# Side-chain replacements in a nanobody against a 2Fe-2S ferredoxin

The target was a 2Fe-2S ferredoxin from Alphaproteobacteria.

Target sequence: MLRKIKVTFIINDEEERTVEAPIGLSILEIAHSNDLDLEGACEGSLACATCHVMLEEEFYNKLKKPTEAEEDMLDLAFGLTDTSRLGCQIILTEELDGIKVRLPSATRNIKL

Starting nanobody (both chains numbered sequentially): EVQLVESGGGLVQAGGSLRLSCVASGIPSLSGYLAWYRQPPGNERDWVATINGENTYYADSVKGRFTVSRDNAKNTLYLQMNSLEPEDTATYYCWDVGGEIWGQGTLVTVSS

The two are predicted to dock like this:
Amino acid sequence: MLRKIKVTFIINDEEERTVEAPIGLSILEIAHSNDLDLEGACEGSLACATCHVMLEEEFYNKLKKPTEAEEDMLDLAFGLTDTSRLGCQIILTEELDGIKVRLPSATRNIKL
Amino acid sequence: EVQLVESGGGLVQAGGSLRLSCVASGIPSLSGYLAWYRQPPGNERDWVATINGENTYYADSVKGRFTVSRDNAKNTLYLQMNSLEPEDTATYYCWDVGGEIWGQGTLVTVSS
């Protein structure tokens, strides 16, 4: 059994959903395994920005800084905030226990 | 289909070094993420290291001693293990986080 931490997803700025998530996996993986509506069209390959999420400043400051590749891809996302990251680039570690992750609105998903 | 094959395990004395390899096929690009886990005899499988893009992440127990890296041209994940201790004795697994596929494992035994 892998070690787990608590991750809280904030959906539509109102609903919170807390799950126990194994360390070593990304936020994108955890969202998908819990049937949350977080897109990830490139499946974490840094070829899209559809896994855009927003964090609380406390946890944002605990993450490794985004790479140039992540920053370049984030520049393509709409609605960036000061705590925006790509969910596929946030790897869960023990120090992130209790992390809160705000999911973007589904209306931002333009596939057609 | 993703296929993962670990190698490089063996018997080594404490203080020694060993380099593990994991050859991956069926992964579209190494811009995704892969991880190393280990299972000590009689214990649960523990997270060791993850590489995602240019970012590397380590469990506290191996930080400073182990280095995860990859060779995109060869679709190969590496784990360089230095300053090995008897507590590092385990079967080491390569893990494709997106595909939830484990390799067969390679046994590392560290003797005093």

All structures and effects described here are computed predictions, untested by experiment.

## T50M, N52K, N55L and Y57L

The first variant changed four residues in the binder's CDR2 loop. Their original contacts were unknown because the starting design could not be docked reliably. The set was predicted to impair binding. The variant also lacked a dependable pose, so no contact could explain the loss.

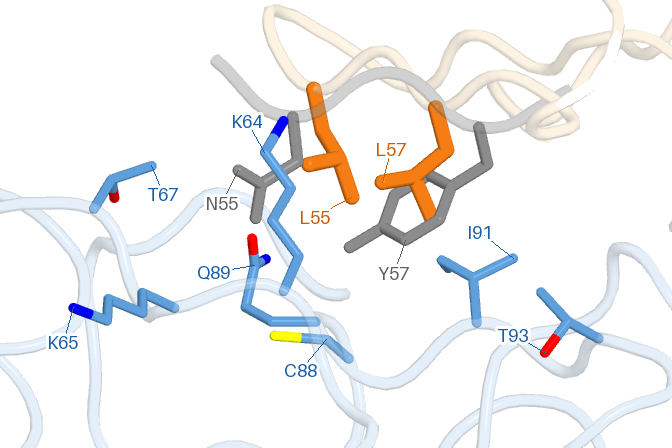
Y57L and N55L near target Lys64, Gln89 and Ile91, with old side chains gray, new ones orange and target residues blue. Each close-up shows one of several predicted models, with close polar atoms joined by dashes; only those that persist from model to model count as bonds in the text.

## Y33R, T50V, T56Q and Y57W

Again from the starting design, Tyr33 in CDR1 was replaced along with three CDR2 residues, none with known partners. The modelled complex was destabilized. Its geometry stayed uncertain, and no single replacement could be blamed.

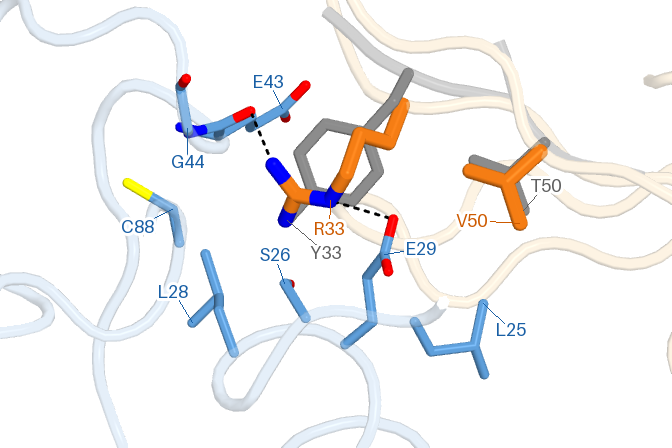
Y33R and T50V near target Ser26, Glu29 and Glu43, with the old binder superimposed on the new pose.

## Y33W, N52Y, Y57V and G98L

These replacements touched all three CDRs, at positions with no established contacts. Together they likely disfavored complex formation. Three added bulk, but without a credible pose there was no telling whether that mattered.

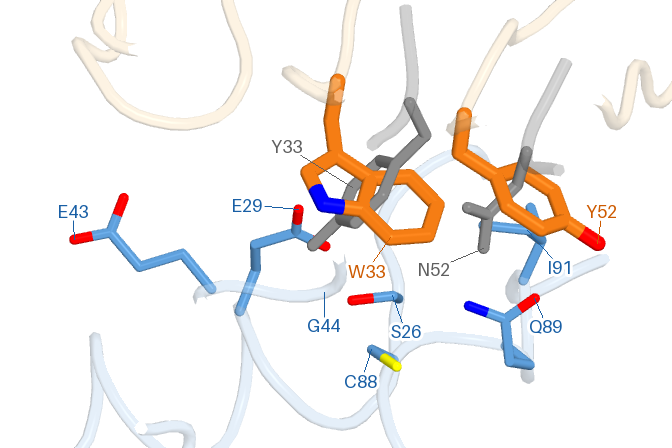
Y33W and N52Y near target Glu29, Cys88 and Ile91.

## S31Q and T56Q

Glutamine replaced two small hydroxyl-bearing residues in CDR1 and CDR2, whose partners were unknown. The change was predicted to be roughly affinity-neutral. The longer polar side chains did not settle the pose, and neither was kept.

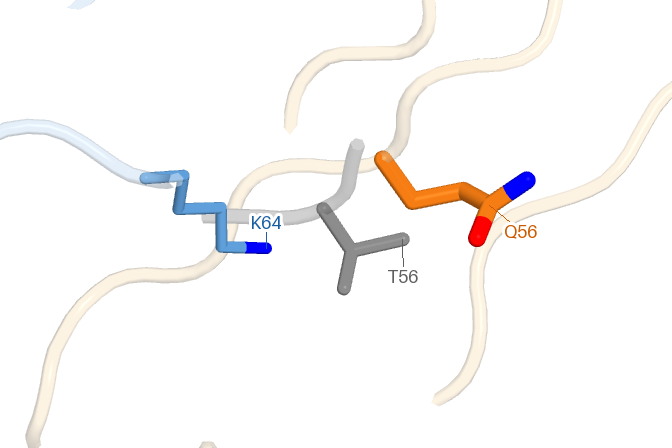
T56Q beside target Lys64.

## T50A, E54V, Y57D and G98A

This variant removed one acidic group from CDR2, introduced another, and placed alanine at binder positions 50 and 98. No contacts were established for the old residues. The prediction was a worse binder, still too uncertainly placed to show why.

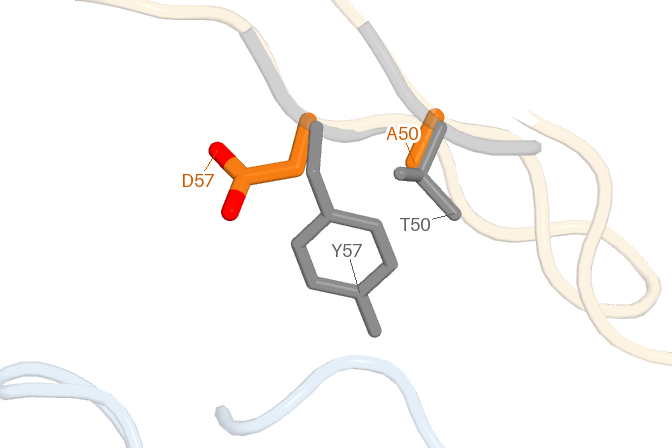
Y57D and T50A, with the old binder overlaid on the new pose and no target residue close enough to draw.

## G32L and G98V

Two glycines without known partners, in CDR1 and CDR3, received hydrophobic side chains. Computed binding was largely preserved. No dependable interface emerged, and the starting sequence remained the working design.

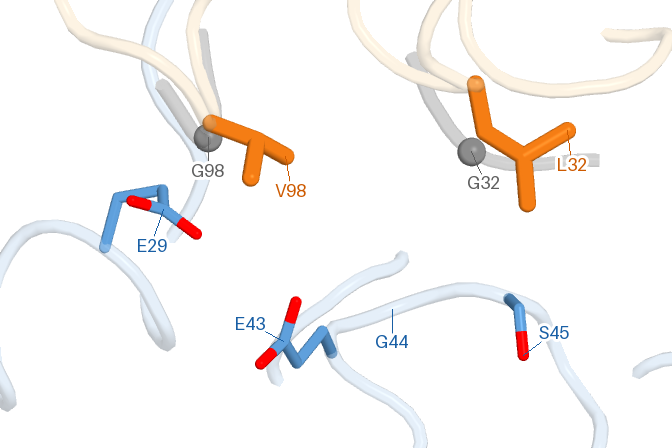
G32L and G98V near target Glu29, Glu43 and Ser45.

## E54Y and G98T

Glu54 in CDR2 became aromatic and Gly98 in CDR3 became threonine; neither had assignable contacts. The pair hardly moved predicted binding. The pose remained unresolved, and both were set aside.

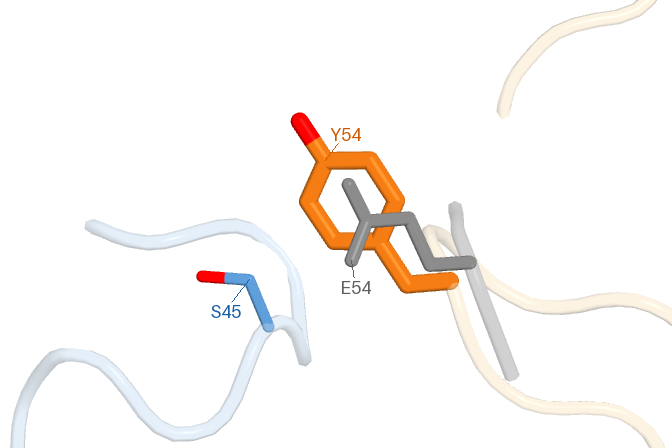
E54Y near target Ser45, with the old binder superimposed on the new pose.

## N52R and Y57L

Within the still unplaced CDR2, Asn52 became positively charged and Tyr57 lost its ring. The complex was predicted to be less stable. No reliable structure offered an explanation, although every losing variant so far had replaced Tyr57.

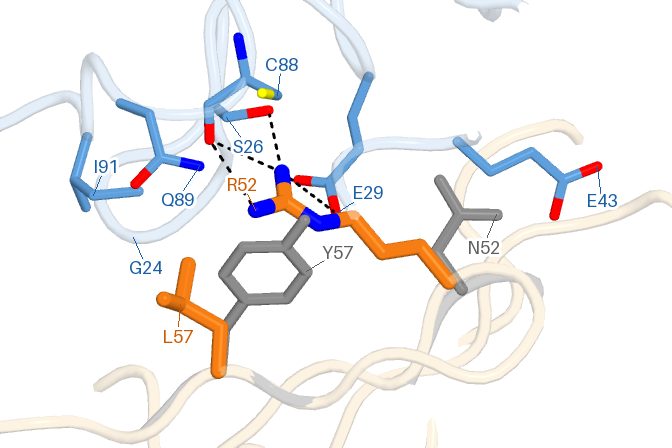
N52R and Y57L near target Glu29, Gln89 and Ile91, with the old binder overlaid on the new pose.

## N52L and G53F

Two adjacent CDR2 residues with no known partners, Asn52 and Gly53, became hydrophobic. This likely favored complex formation, and the variant became the working design.

A credible pose now appeared. The binder's Phe53 rested against target Gly44 and Ser45, while Leu52 grazed target Gly44, Cys88 and Gln89. Small loop residues leave backbone exposed for a flat ring to cover, so the pair may have provided a nonpolar foothold. Their separate contributions were unknown.

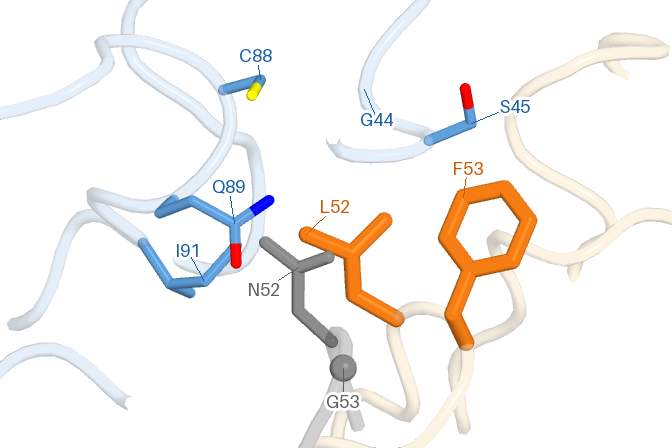
N52L and G53F beside target Gly44, Ser45, Cys88 and Gln89.

## Y33R and W95Y

In the working design, Tyr33 of CDR1 hydrogen-bonded to the backbone of target Ser26, and Trp95 of CDR3 lay against target Leu2 and Leu25. Replacing both was predicted to enhance affinity greatly, and both replacements were carried forward.

The binder shifted. Arg33 formed a salt bridge with target Glu29 and leaned on target Ile91, while Tyr95 had no lasting contact. The binder's Leu52 reached Ile91, its Phe53 reached Leu46, and its Asp60 made a backbone hydrogen bond to Glu94. Framework contacts with target Met1, Leu2 and Ile23 were lost.

Arginine suits such a site because its charged tip can pair with a carboxylate while its stem covers nonpolar surface. However, the smaller ring at position 95 may have permitted the shift. Y33R had also appeared in an earlier losing variant, so its value probably depended on its companions.

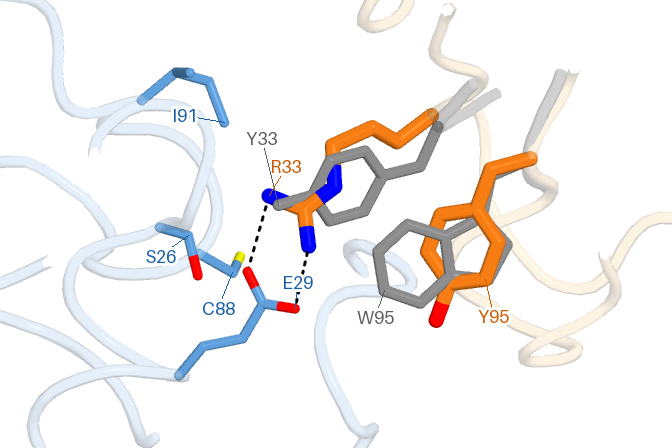
Y33R and W95Y with target Ser26, Glu29 and Ile91, the old binder superimposed on the new pose.

## L34V and G99R

Neither Leu34 in CDR1 nor Gly99 in CDR3 consistently touched the target. Replacing them gave a worse predicted binder, and the working design stood.

The new residues also stayed off the target. The binder's Arg33 and Thr50 gained hydrogen bonds to the backbone of target Glu43 and Gly24, respectively, and its Val97 packed against Glu29. Its Asp60 lost the bond to Glu94. Any effect was presumably indirect.

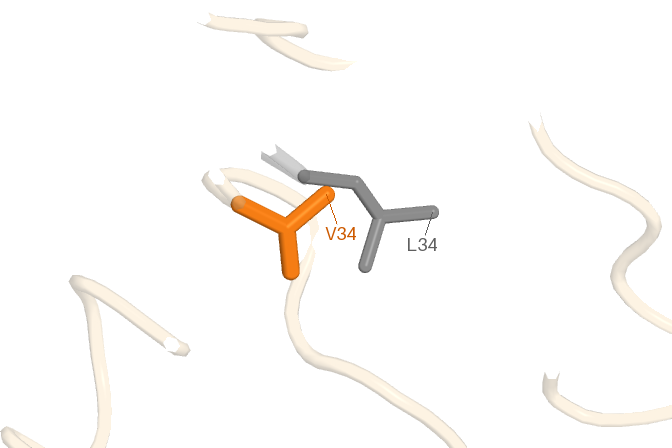
L34V, with no target residue near enough to draw.

## L34V, A59V, V97A and G99R

The same pair returned with two more replacements. Ala59 in CDR2 had only brushed target Ile23 and Glu94, and Val97 in CDR3 had just reached target Glu29. Predicted binding strengthened, and all four entered the working design.

Val59 packed against target Ile23, and the binder's Arg33 gained a hydrogen bond to the backbone of target Gly24. Val34, Ala97 and Arg99 made no persistent contacts. Comparison with the preceding variant pointed to A59V, V97A or both. Valine plausibly filled a small hydrophobic gap, but trimming position 97 might also have helped.

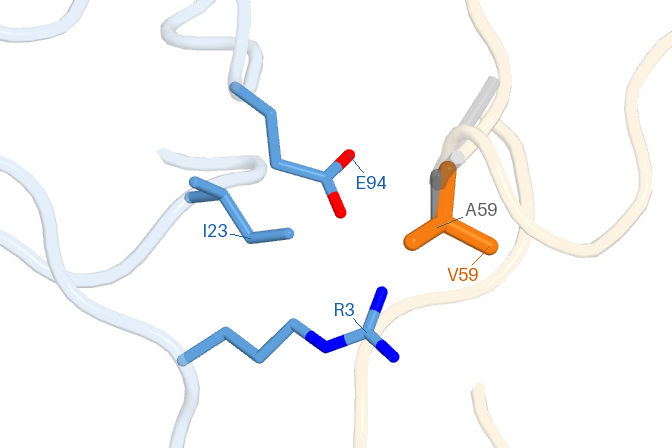
A59V among target Arg3, Ile23 and Glu94.

## L52N and V59A

Two CDR2 positions reverted to their starting residues. Leu52 had packed against target Gln89 and Ile91, and Val59 against target Ile23. The reversions severely impaired predicted binding and were discarded.

Asn52 hydrogen-bonded to the backbone of target Cys88, while Ala59 lost steady contact. As the pose moved, the binder's Phe53 left Leu46, its Asn55 left Lys64, and its Arg33 lost the Gly24 bond. A new hydrogen bond apparently could not make up for the lost nonpolar packing.

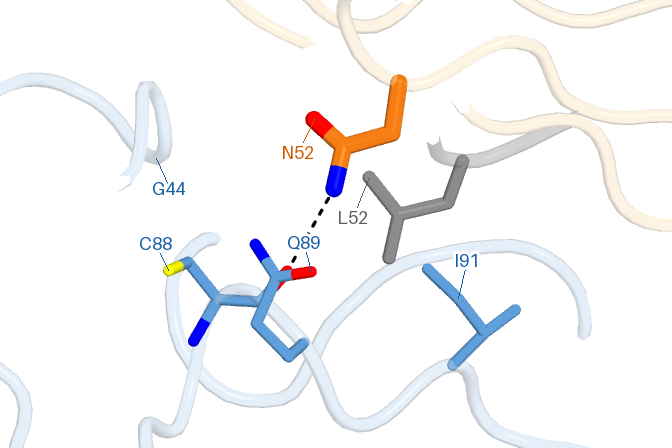
L52N near target Cys88, Gln89 and Ile91.

## L52S and Y57H

Here the working design's Leu52, which lay on target Gln89 and Ile91, was replaced along with Tyr57, which spanned target Lys64 and Ile91. The modelled complex was destabilized, so neither replacement was kept.

Ser52 hydrogen-bonded to target Gln89 and the Cys88 backbone, and His57 retained only Ile91. The binder moved, losing its bonds to target Gly24 and Glu94. Both new side chains were smaller and more polar, and probably covered the Ile91 patch less well.

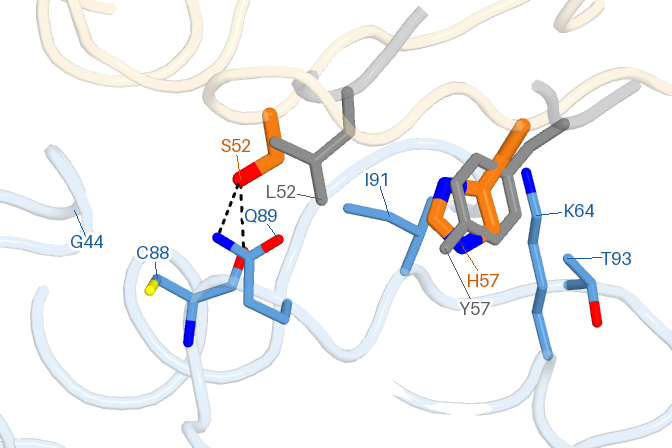
L52S and Y57H near target Lys64, Cys88, Gln89 and Ile91.

## L52I and V59I

Isoleucine replaced both Leu52, the partner of target Gln89 and Ile91, and Val59, the partner of target Ile23. These conservative changes likely disfavored complex formation and were not adopted.

In a shifted pose, Ile52 contacted target Gly44 and Ile91 rather than Gln89, and Ile59 had no steady partner. The binder's Phe53 again left Leu46. Hydrophobicity alone seemed insufficient: isoleucine branches closer to the backbone than leucine and is larger than valine, and either difference could have spoiled the fit.

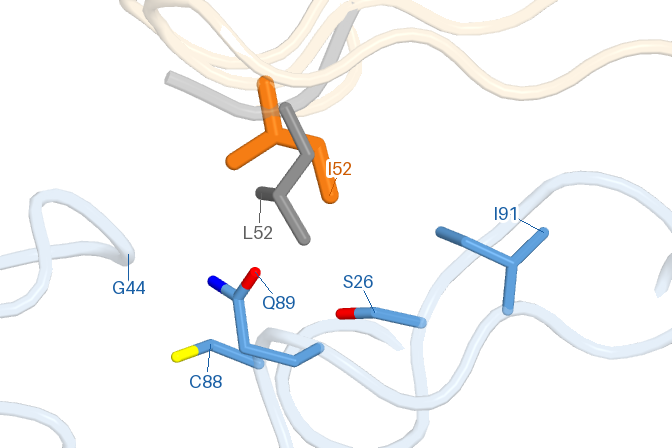
L52I near target Gly44, Gln89 and Ile91, with the old binder overlaid on the new pose.

## R33Y and N55G

The binder's Arg33 had paired with target Glu29, bonded to the Gly24 backbone and leaned on Ile91. Its Asn55, in CDR2, had rested on target Lys64. The two replacements sharply reduced predicted affinity, leaving the working design in place.

Tyr33 bonded to the backbone of target Gly24 and Ser26 and packed broadly, but could not form a salt bridge. Gly55 lost Lys64, and the binder's Asp60 left Glu94. Charge pairing may have mattered more than extra packing, although glycine could also have loosened CDR2.

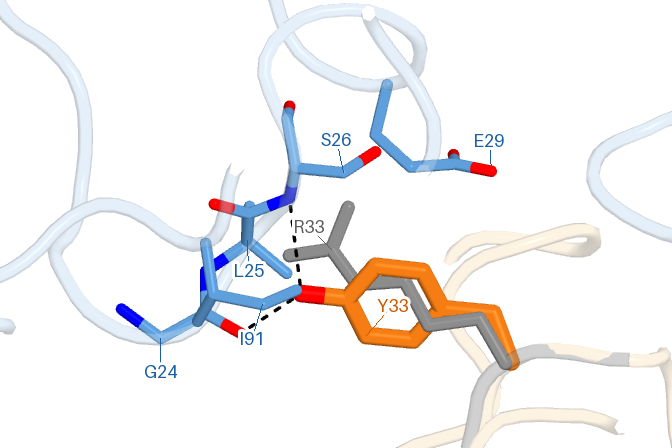
R33Y near target Gly24, Ser26, Glu29 and Ile91, with the old binder superimposed on the new pose.

## N55L and Y57R

The binder's Asn55 and Tyr57 both lay against target Lys64, with Tyr57 also covering Ile91. Replacing them produced a much worse predicted binder.

No reliable pose remained, so the cause was uncertain. Arginine near a lysine might have been repelled, and the lost ring may have been needed for packing.

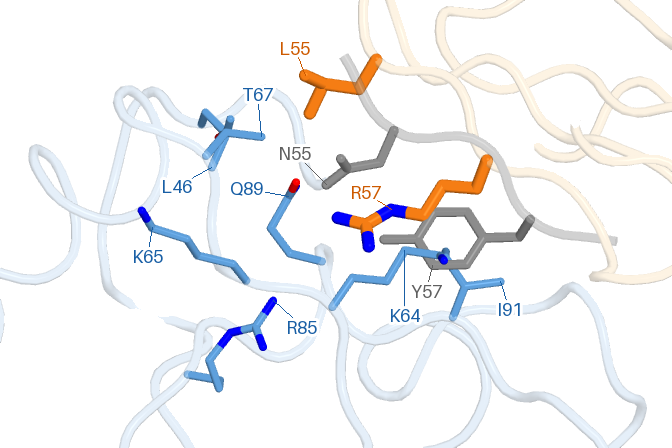
Y57R and N55L near target Lys64, Arg85 and Ile91.

## What the predictions favored against this target

The best design carried Y33R, L34V, N52L, G53F, A59V, W95Y, V97A and G99R. It had a confidently modelled interface and far better predicted binding than the start.

Final sequence: EVQLVESGGGLVQAGGSLRLSCVASGIPSLSGRVAWYRQPPGNERDWVATILFENTYYVDSVKGRFTVSRDNAKNTLYLQMNSLEPEDTATYYCYDAGREIWGQGTLVTVSS

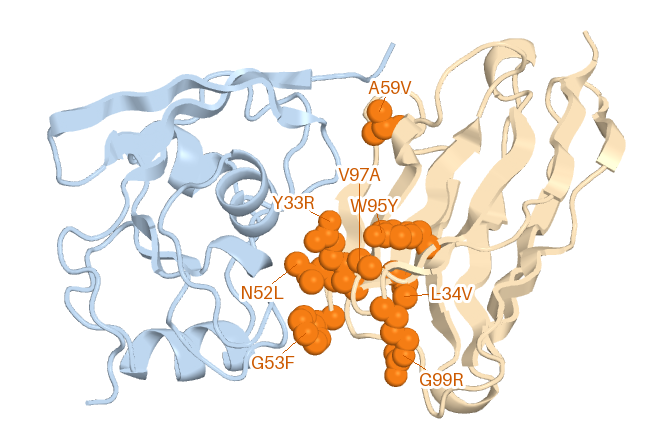
The whole final complex, with the target pale blue, the binder pale orange and side chains differing from the start as orange spheres.

The predictions favored an interface carried mainly by CDR2 and Arg33 of CDR1. The binder's Arg33, Leu52 and Tyr57 converged on target Ile91, supplying a long cation that also paired with Glu29, an aliphatic side chain that also met Gln89, and a ring that also covered Lys64. An aromatic residue at binder position 53 suited target Ser45, Leu46 and Gln89, and valine at 59 suited Ile23.

Around this core, the binder's Asn55 and the backbone of its Thr56 held target Lys64, and its Glu54 touched Thr67. In the framework, Trp47 packed against target Ile23, Gly24 and Thr93, and Glu44 against Leu2. The binder's Asp60 made a backbone hydrogen bond to target Glu94, despite their neighboring negative charges.

Because replacements always came in groups, these preferences remained inferences. The predictions argued against polar residues or isoleucine at binder position 52, shrinking or enlarging Val59, removing the charge of Arg33, and replacing Asn55 or Tyr57.